# A nanobody against the helical face of a Roadblock/LC7 protein

A tyrosine projects from a helix of the target, a Roadblock/LC7 domain-containing protein from an Ardenticatenales bacterium, amid hydrophobic side chains bordered by charges. All structures and binding changes described here were computed rather than measured.

Target: MPTYRALPPSTSSTYKIQNLEKELRFLRQLCPTVIGSLLLSAEGLPVASDLPEPFEDEYMAARAAAMMALGERIVGELKRGELELLLINGVEGPITFVRVSDHVALAVLCQPETRIGVMLLDLAYAVSQLRLLLE

Starting nanobody: QVQLQESGGGLVQSGGSLRLSCAASRNISSLIVTGWYRQAPGNQRELVASIFYNDGTRYVDSVKGRFTISRDIAENTVYLQMNSLNPEDTAVYYCKGQKAVGMNVDIYWGKGTQVTVSS

Numbering is sequential along each chain, without an antibody scheme. Initially that tyrosine, Tyr125, met the binder's Ile32 and Val33 in CDR1 and Phe52 and Arg58 in CDR2, while CDR3 reached toward the target's strands. Each candidate was made from, and compared with, the best design so far, called the working design.

## CDR1 and CDR2 around the target's Tyr125

Candidate 1 combined I32V, Y53L and R58L, and computed binding was essentially unchanged. Val32 touched target Leu121 instead of Tyr125, and Leu53 lost the tyrosine's hydrogen bond to target Asp122. Leu58 gave up a salt bridge to target Glu23 but packed against Tyr4, Arg5 and Ala6, perhaps in compensation.

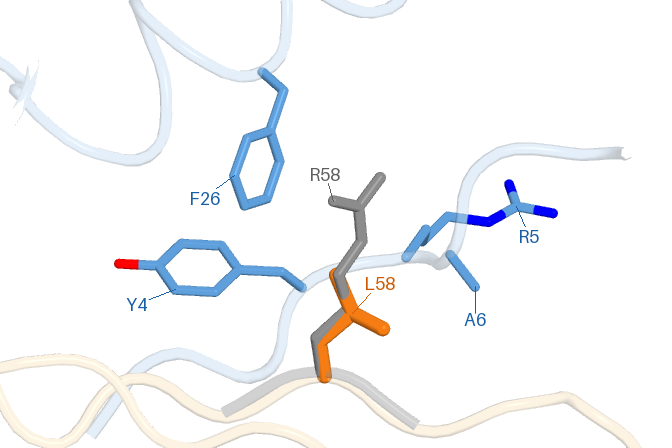
R58L near target Tyr4, Arg5, Ala6 and Phe26, with the old binder overlaid on the new pose (old side chain gray, new orange, target blue). The close-ups each come from a single predicted structure, whose polar contacts are dashed; the discussion ignores those that don't recur across predictions.

Candidate 2, with T34V and R58E, was predicted to leave the complex about as stable. CDR1 position 34 made no lasting contact either way. Glu58 still leaned on target Phe26 but lost the bonds to Glu23 and Tyr125, suggesting that these were dispensable here. The starting nanobody remained the working design.

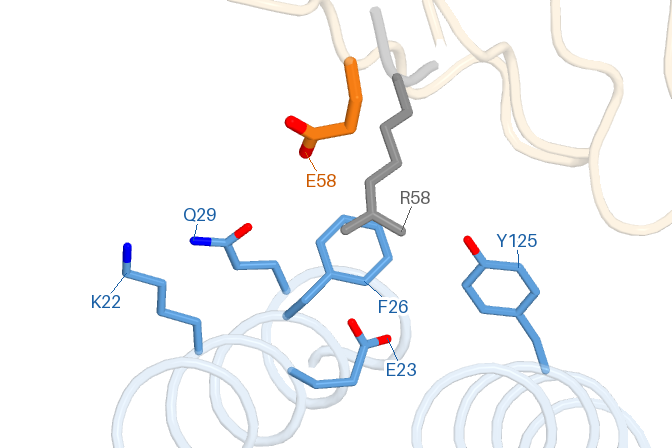
R58E among target Glu23, Phe26 and Tyr125.

I32L and F52M made candidate 3, which was expected to be a weaker binder and was dropped. Leu32 gained contacts with target Leu121 and Ala124, and Met52 kept the phenylalanine's partners, Phe26, Leu30 and Tyr125. A flexible chain may fit between those aromatic rings less well, although binder Tyr53 and Val105 also lost some packing.

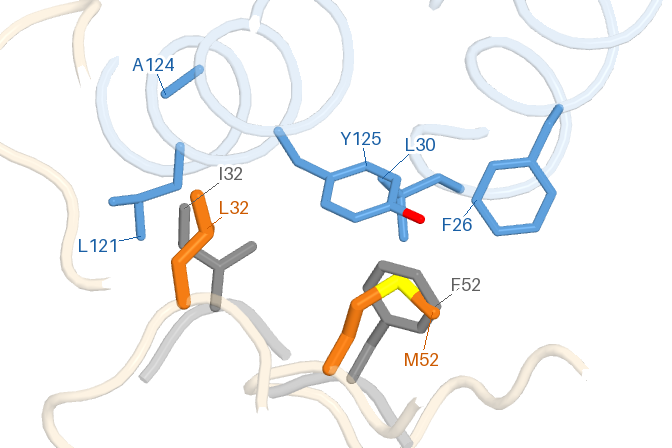
F52M and I32L against target Phe26, Leu30, Leu121 and Tyr125.

Candidate 4 paired I32V with R58M, and computed binding went up. The smaller Val32 touched both Leu121 and Tyr125 of the target. Met58 exchanged the arginine's polar bonds for packing on target Tyr4, Arg5 and Ala6, while binder Phe52, Asn54 and Asp55 also engaged that N-terminal stretch. The broader contact plausibly helped, and both substitutions entered the working design.

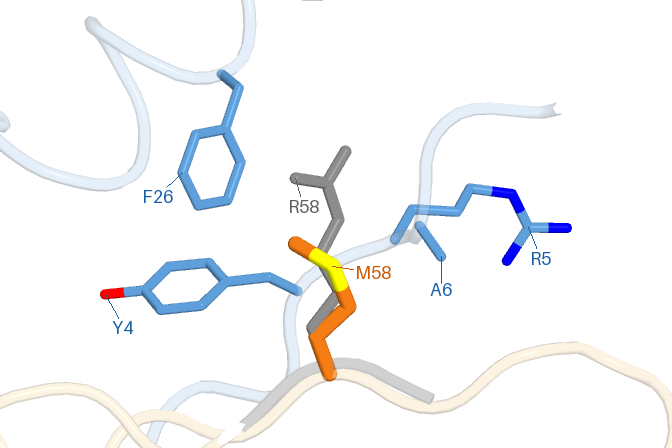
R58M beside target Tyr4, Arg5, Ala6 and Phe26, with the old binder overlaid on the new pose.

## CDR2 and CDR3 across the helices

Candidate 5 carried T57L, Y59K and V105N and was predicted to destabilize the complex severely. No reliable binding mode emerged. In CDR2, Thr57 had made backbone hydrogen bonds with target Pro2 and Tyr4, and Tyr59 had grazed the same stretch. In CDR3, Val105 had packed on target Ala124 and Ser128, where a polar amide may fit poorly.

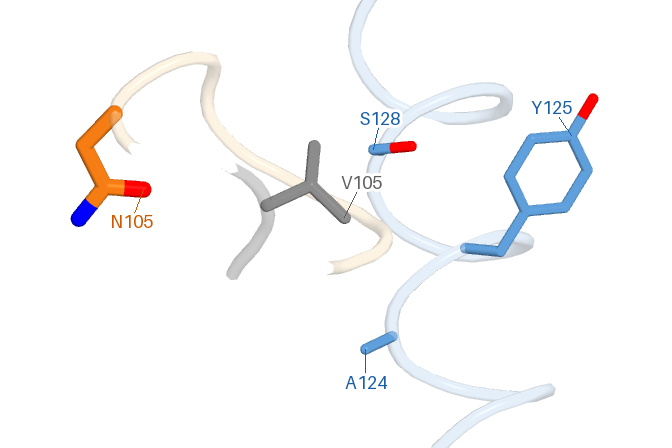
V105N near target Ala124 and Ser128, with the variant overlaid on the earlier pose.

With G56V, M58R and Q98E, candidate 6 was expected to be a stronger binder. Where glycine had offered no side chain, Val56 covered target Phe26 and Leu30, a plausible hydrophobic gain. Arg58 recovered its bonds to Glu23 and Tyr125, and binder Asn54 switched from target Tyr4 to the backbone of Leu30. Glu98 in CDR3, like the glutamine, only brushed the target. No substitution could be credited alone, and all three were carried forward.

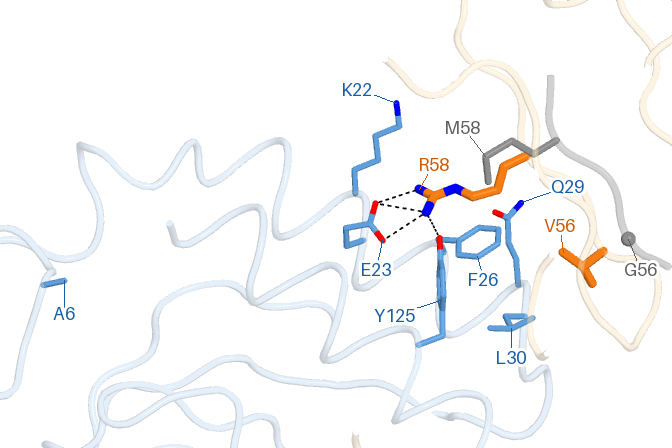
M58R and G56V facing target Glu23, Phe26, Leu30 and Tyr125.

## The CDR3 methionine and the CDR2 patch

Computed binding fell sharply for candidate 7, bearing F52V, Y53V and M103H. The complex could not be modelled with confidence. The valines removed rings that had covered target Phe26, Leu30 and Val118, while polar histidine replaced a methionine lying against target Glu84, Leu85, Val98 and Leu123. Any of these changes could have contributed.

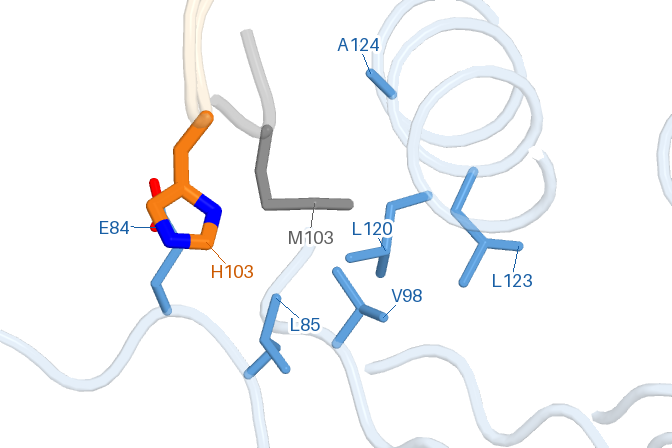
M103H near target Leu85, Val98 and Leu123, with the variant overlaid on the earlier pose.

Candidate 8 introduced T57I, R58Y and M103R and was expected to be a much weaker binder. Neither Ile57 nor Tyr58 held a persistent contact, so the salt bridge went unreplaced. Arg103 kept target Glu84 and Leu85 but lost Val98 and Leu123, consistent with a charged tip avoiding hydrophobic surroundings.

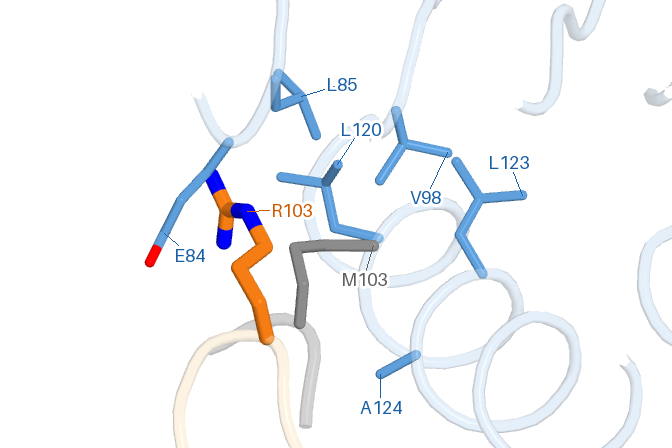
M103R beside target Glu84, Leu85, Val98 and Leu123.

V56Y, E98V and N104L, together in candidate 9, were predicted to destabilize the complex greatly. Tyr56 retained the valine's partners and added a hydrogen bond to target Gln29. However, binder Val98 made no steady contact, and Leu104 could not reproduce the asparagine's hydrogen bond to target Arg131. Those polar CDR3 groups may have mattered more than the added bond.

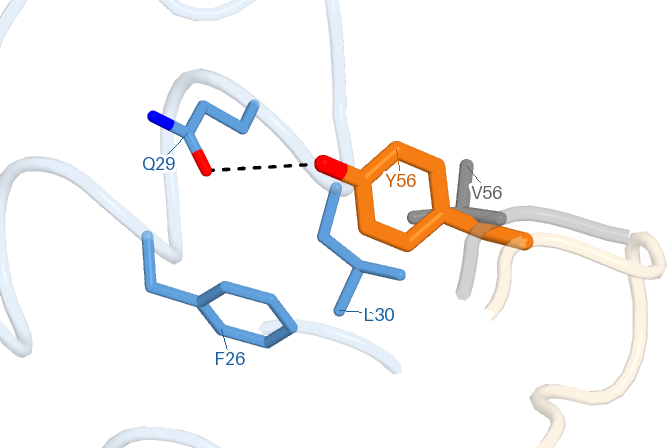
V56Y against target Phe26, Gln29 and Leu30.

In candidate 10, N54M and R58Y sent computed binding far down. Met54 lost the hydrogen bond to the backbone of target Leu30, and Tyr58 again found no stable partner. Binder Tyr53 also released target Asp122, and Val56 released Phe26, suggesting a disturbance across CDR2.

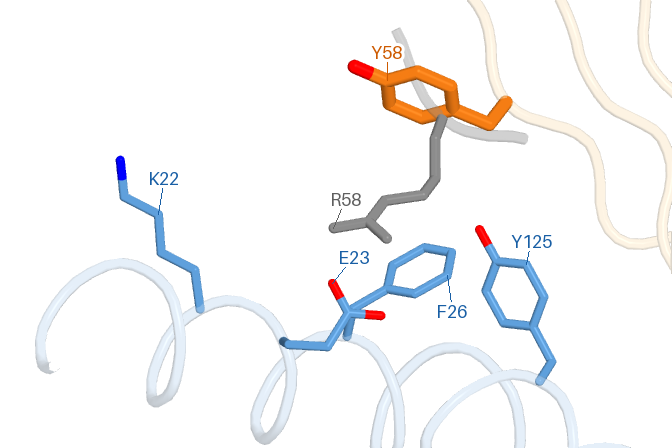
R58Y near target Glu23, Phe26 and Tyr125.

Candidate 11, with V32G, R58D and E98I, was expected to be a far weaker binder. Its placement on the target was uncertain. Glycine removed the side chain that had met target Leu121 and Tyr125, and isoleucine removed a peripheral charge. Asp58 might repel target Glu23, but glutamate had been tolerated earlier, so charge alone was an insufficient explanation.

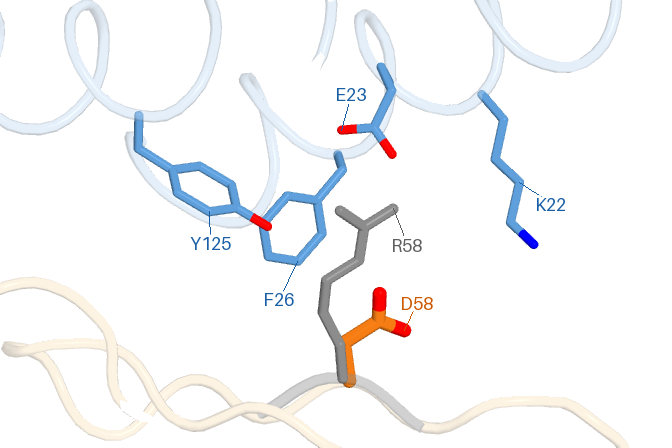
R58D near target Glu23, Phe26 and Tyr125, with the variant overlaid on the earlier pose.

A large destabilization was predicted for candidate 12, which combined V56N, R58D and M103F. It too lacked a trustworthy pose. Asparagine and aspartate put short polar groups where valine and arginine had covered target Phe26, and rigid phenylalanine may not have followed the methionine's path toward target Leu123.

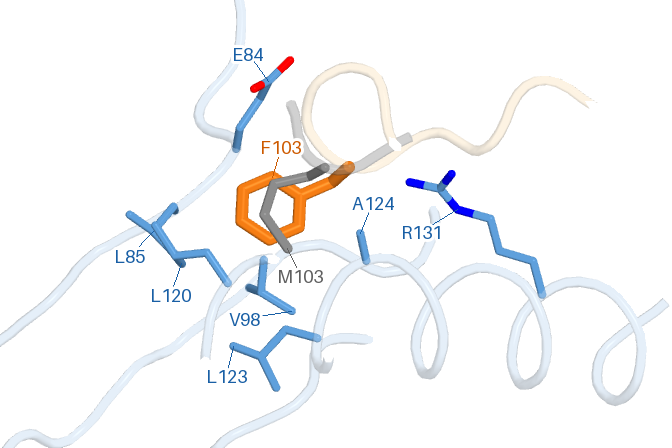
M103F among target Leu85, Val98 and Leu123.

## The polar contacts at the rim

Candidate 13 joined Y53Q to E98P, and computed binding dropped steeply. No dependable arrangement was found. Glutamine removed the ring that had rested on target Val118 and Asp122. Since leucine had been tolerated there in another background, the proline, which restricts the backbone at the base of CDR3, was also suspect.

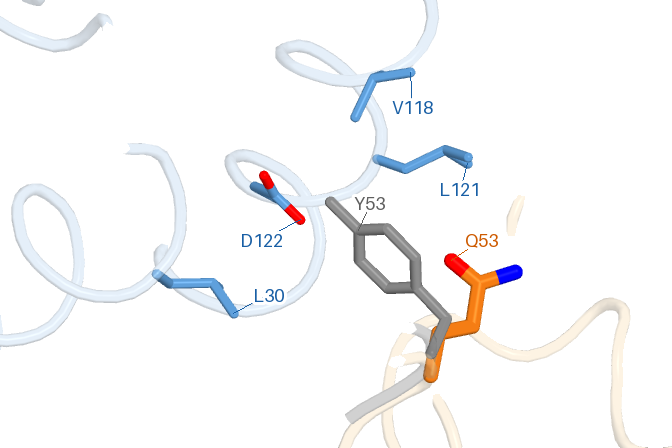
Y53Q near target Val118 and Asp122.

Y53F, N54R and E98D gave candidate 14, expected to be a considerably weaker binder. Phe53 kept target Val118 but, lacking a hydroxyl, lost the bond to Asp122. Long Arg54 merely skimmed the target instead of bonding to the Leu30 backbone, and Asp98 stayed marginal. Losing both hydrogen bonds was a plausible cause.

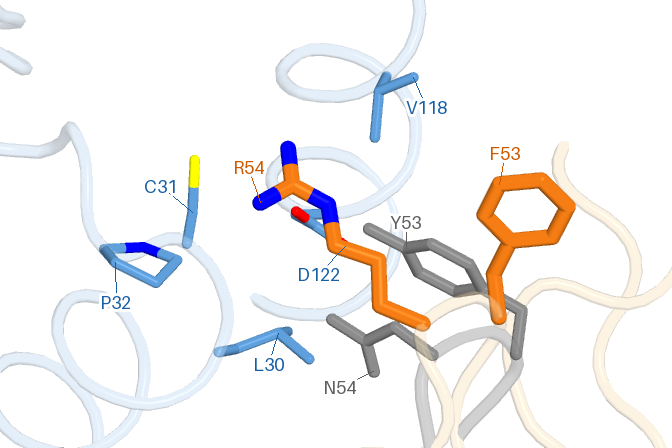
N54R and Y53F near target Leu30, Pro32, Val118 and Asp122.

Candidate 15 carried V33Y and N104Y, a pair predicted to destabilize the complex markedly. Tyr33 added bulk but still touched only target Tyr125. Tyr104 lay against target Glu84, giving up the hydrogen bond to Arg131. A new bond from binder Glu98 to target Ser128 apparently did not compensate.

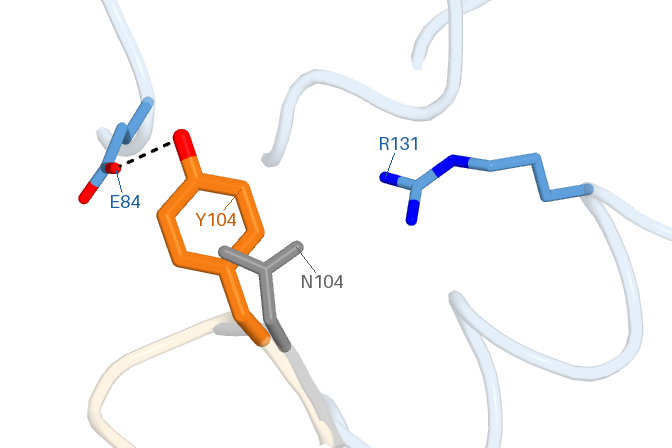
N104Y near target Glu84 and Arg131.

## The hydrophobic patches under CDR2 and CDR3

For candidate 16, with V56F and M103L, computed binding went down. Phe56 added contact with target Gln29, but binder Asn54 lost its hydrogen bond, possibly through crowding. Shorter, branched Leu103 retained target Glu84 and Leu85 without reaching Val98 or Leu123.

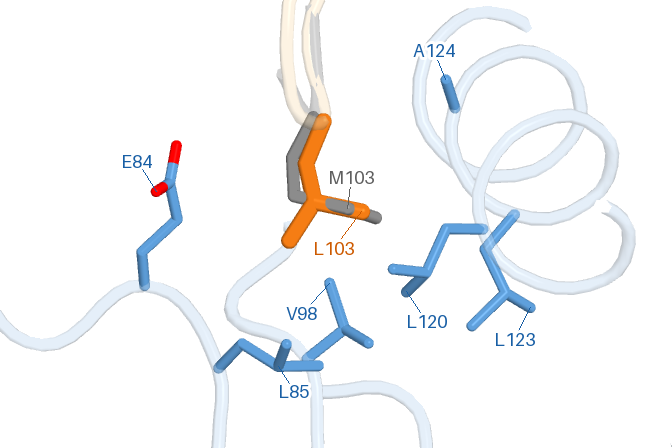
M103L beside target Glu84, Leu85, Val98 and Leu123.

## The whole interface

Candidate 6 was the best design overall, differing from the start by I32V, G56V and Q98E. It was expected to be a much stronger binder than the starting nanobody, and its interface was modelled with confidence.

Final nanobody: QVQLQESGGGLVQSGGSLRLSCAASRNISSLVVTGWYRQAPGNQRELVASIFYNDVTRYVDSVKGRFTISRDIAENTVYLQMNSLNPEDTAVYYCKGEKAVGMNVDIYWGKGTQVTVSS

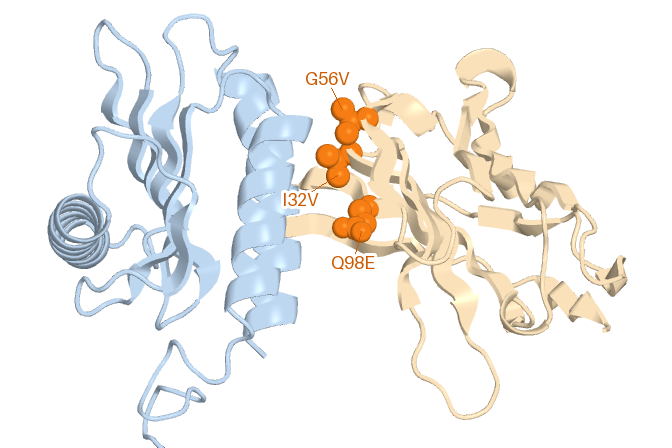
The final complex, with the target pale blue, the binder pale orange and side chains differing from the start as orange spheres.

Because substitutions came in groups, individual preferences remained inferences. The predictions favored compact valines at binder positions 32 and 33 against target Tyr125, with Phe52 and Val56 covering target Phe26 and Leu30. In CDR3 they favored flexible Met103 reaching target Leu85, Val98 and Leu123, and Val105 on Ala124.

Around this packing, the favored polar pairs were binder Tyr53 with target Asp122, Asn54 with the Leu30 backbone, and Asn104 with Arg131. Position 58 accepted several side chains, with arginine bridging to target Glu23 in the best design. Glu98 accompanied a predicted gain, although its contacts did not explain why.

The predictions argued against aromatic bulk at binder positions 33, 56, 58 and 104, aspartate at 58, replacing Met103, and removing several of the rim's hydrogen bonds together.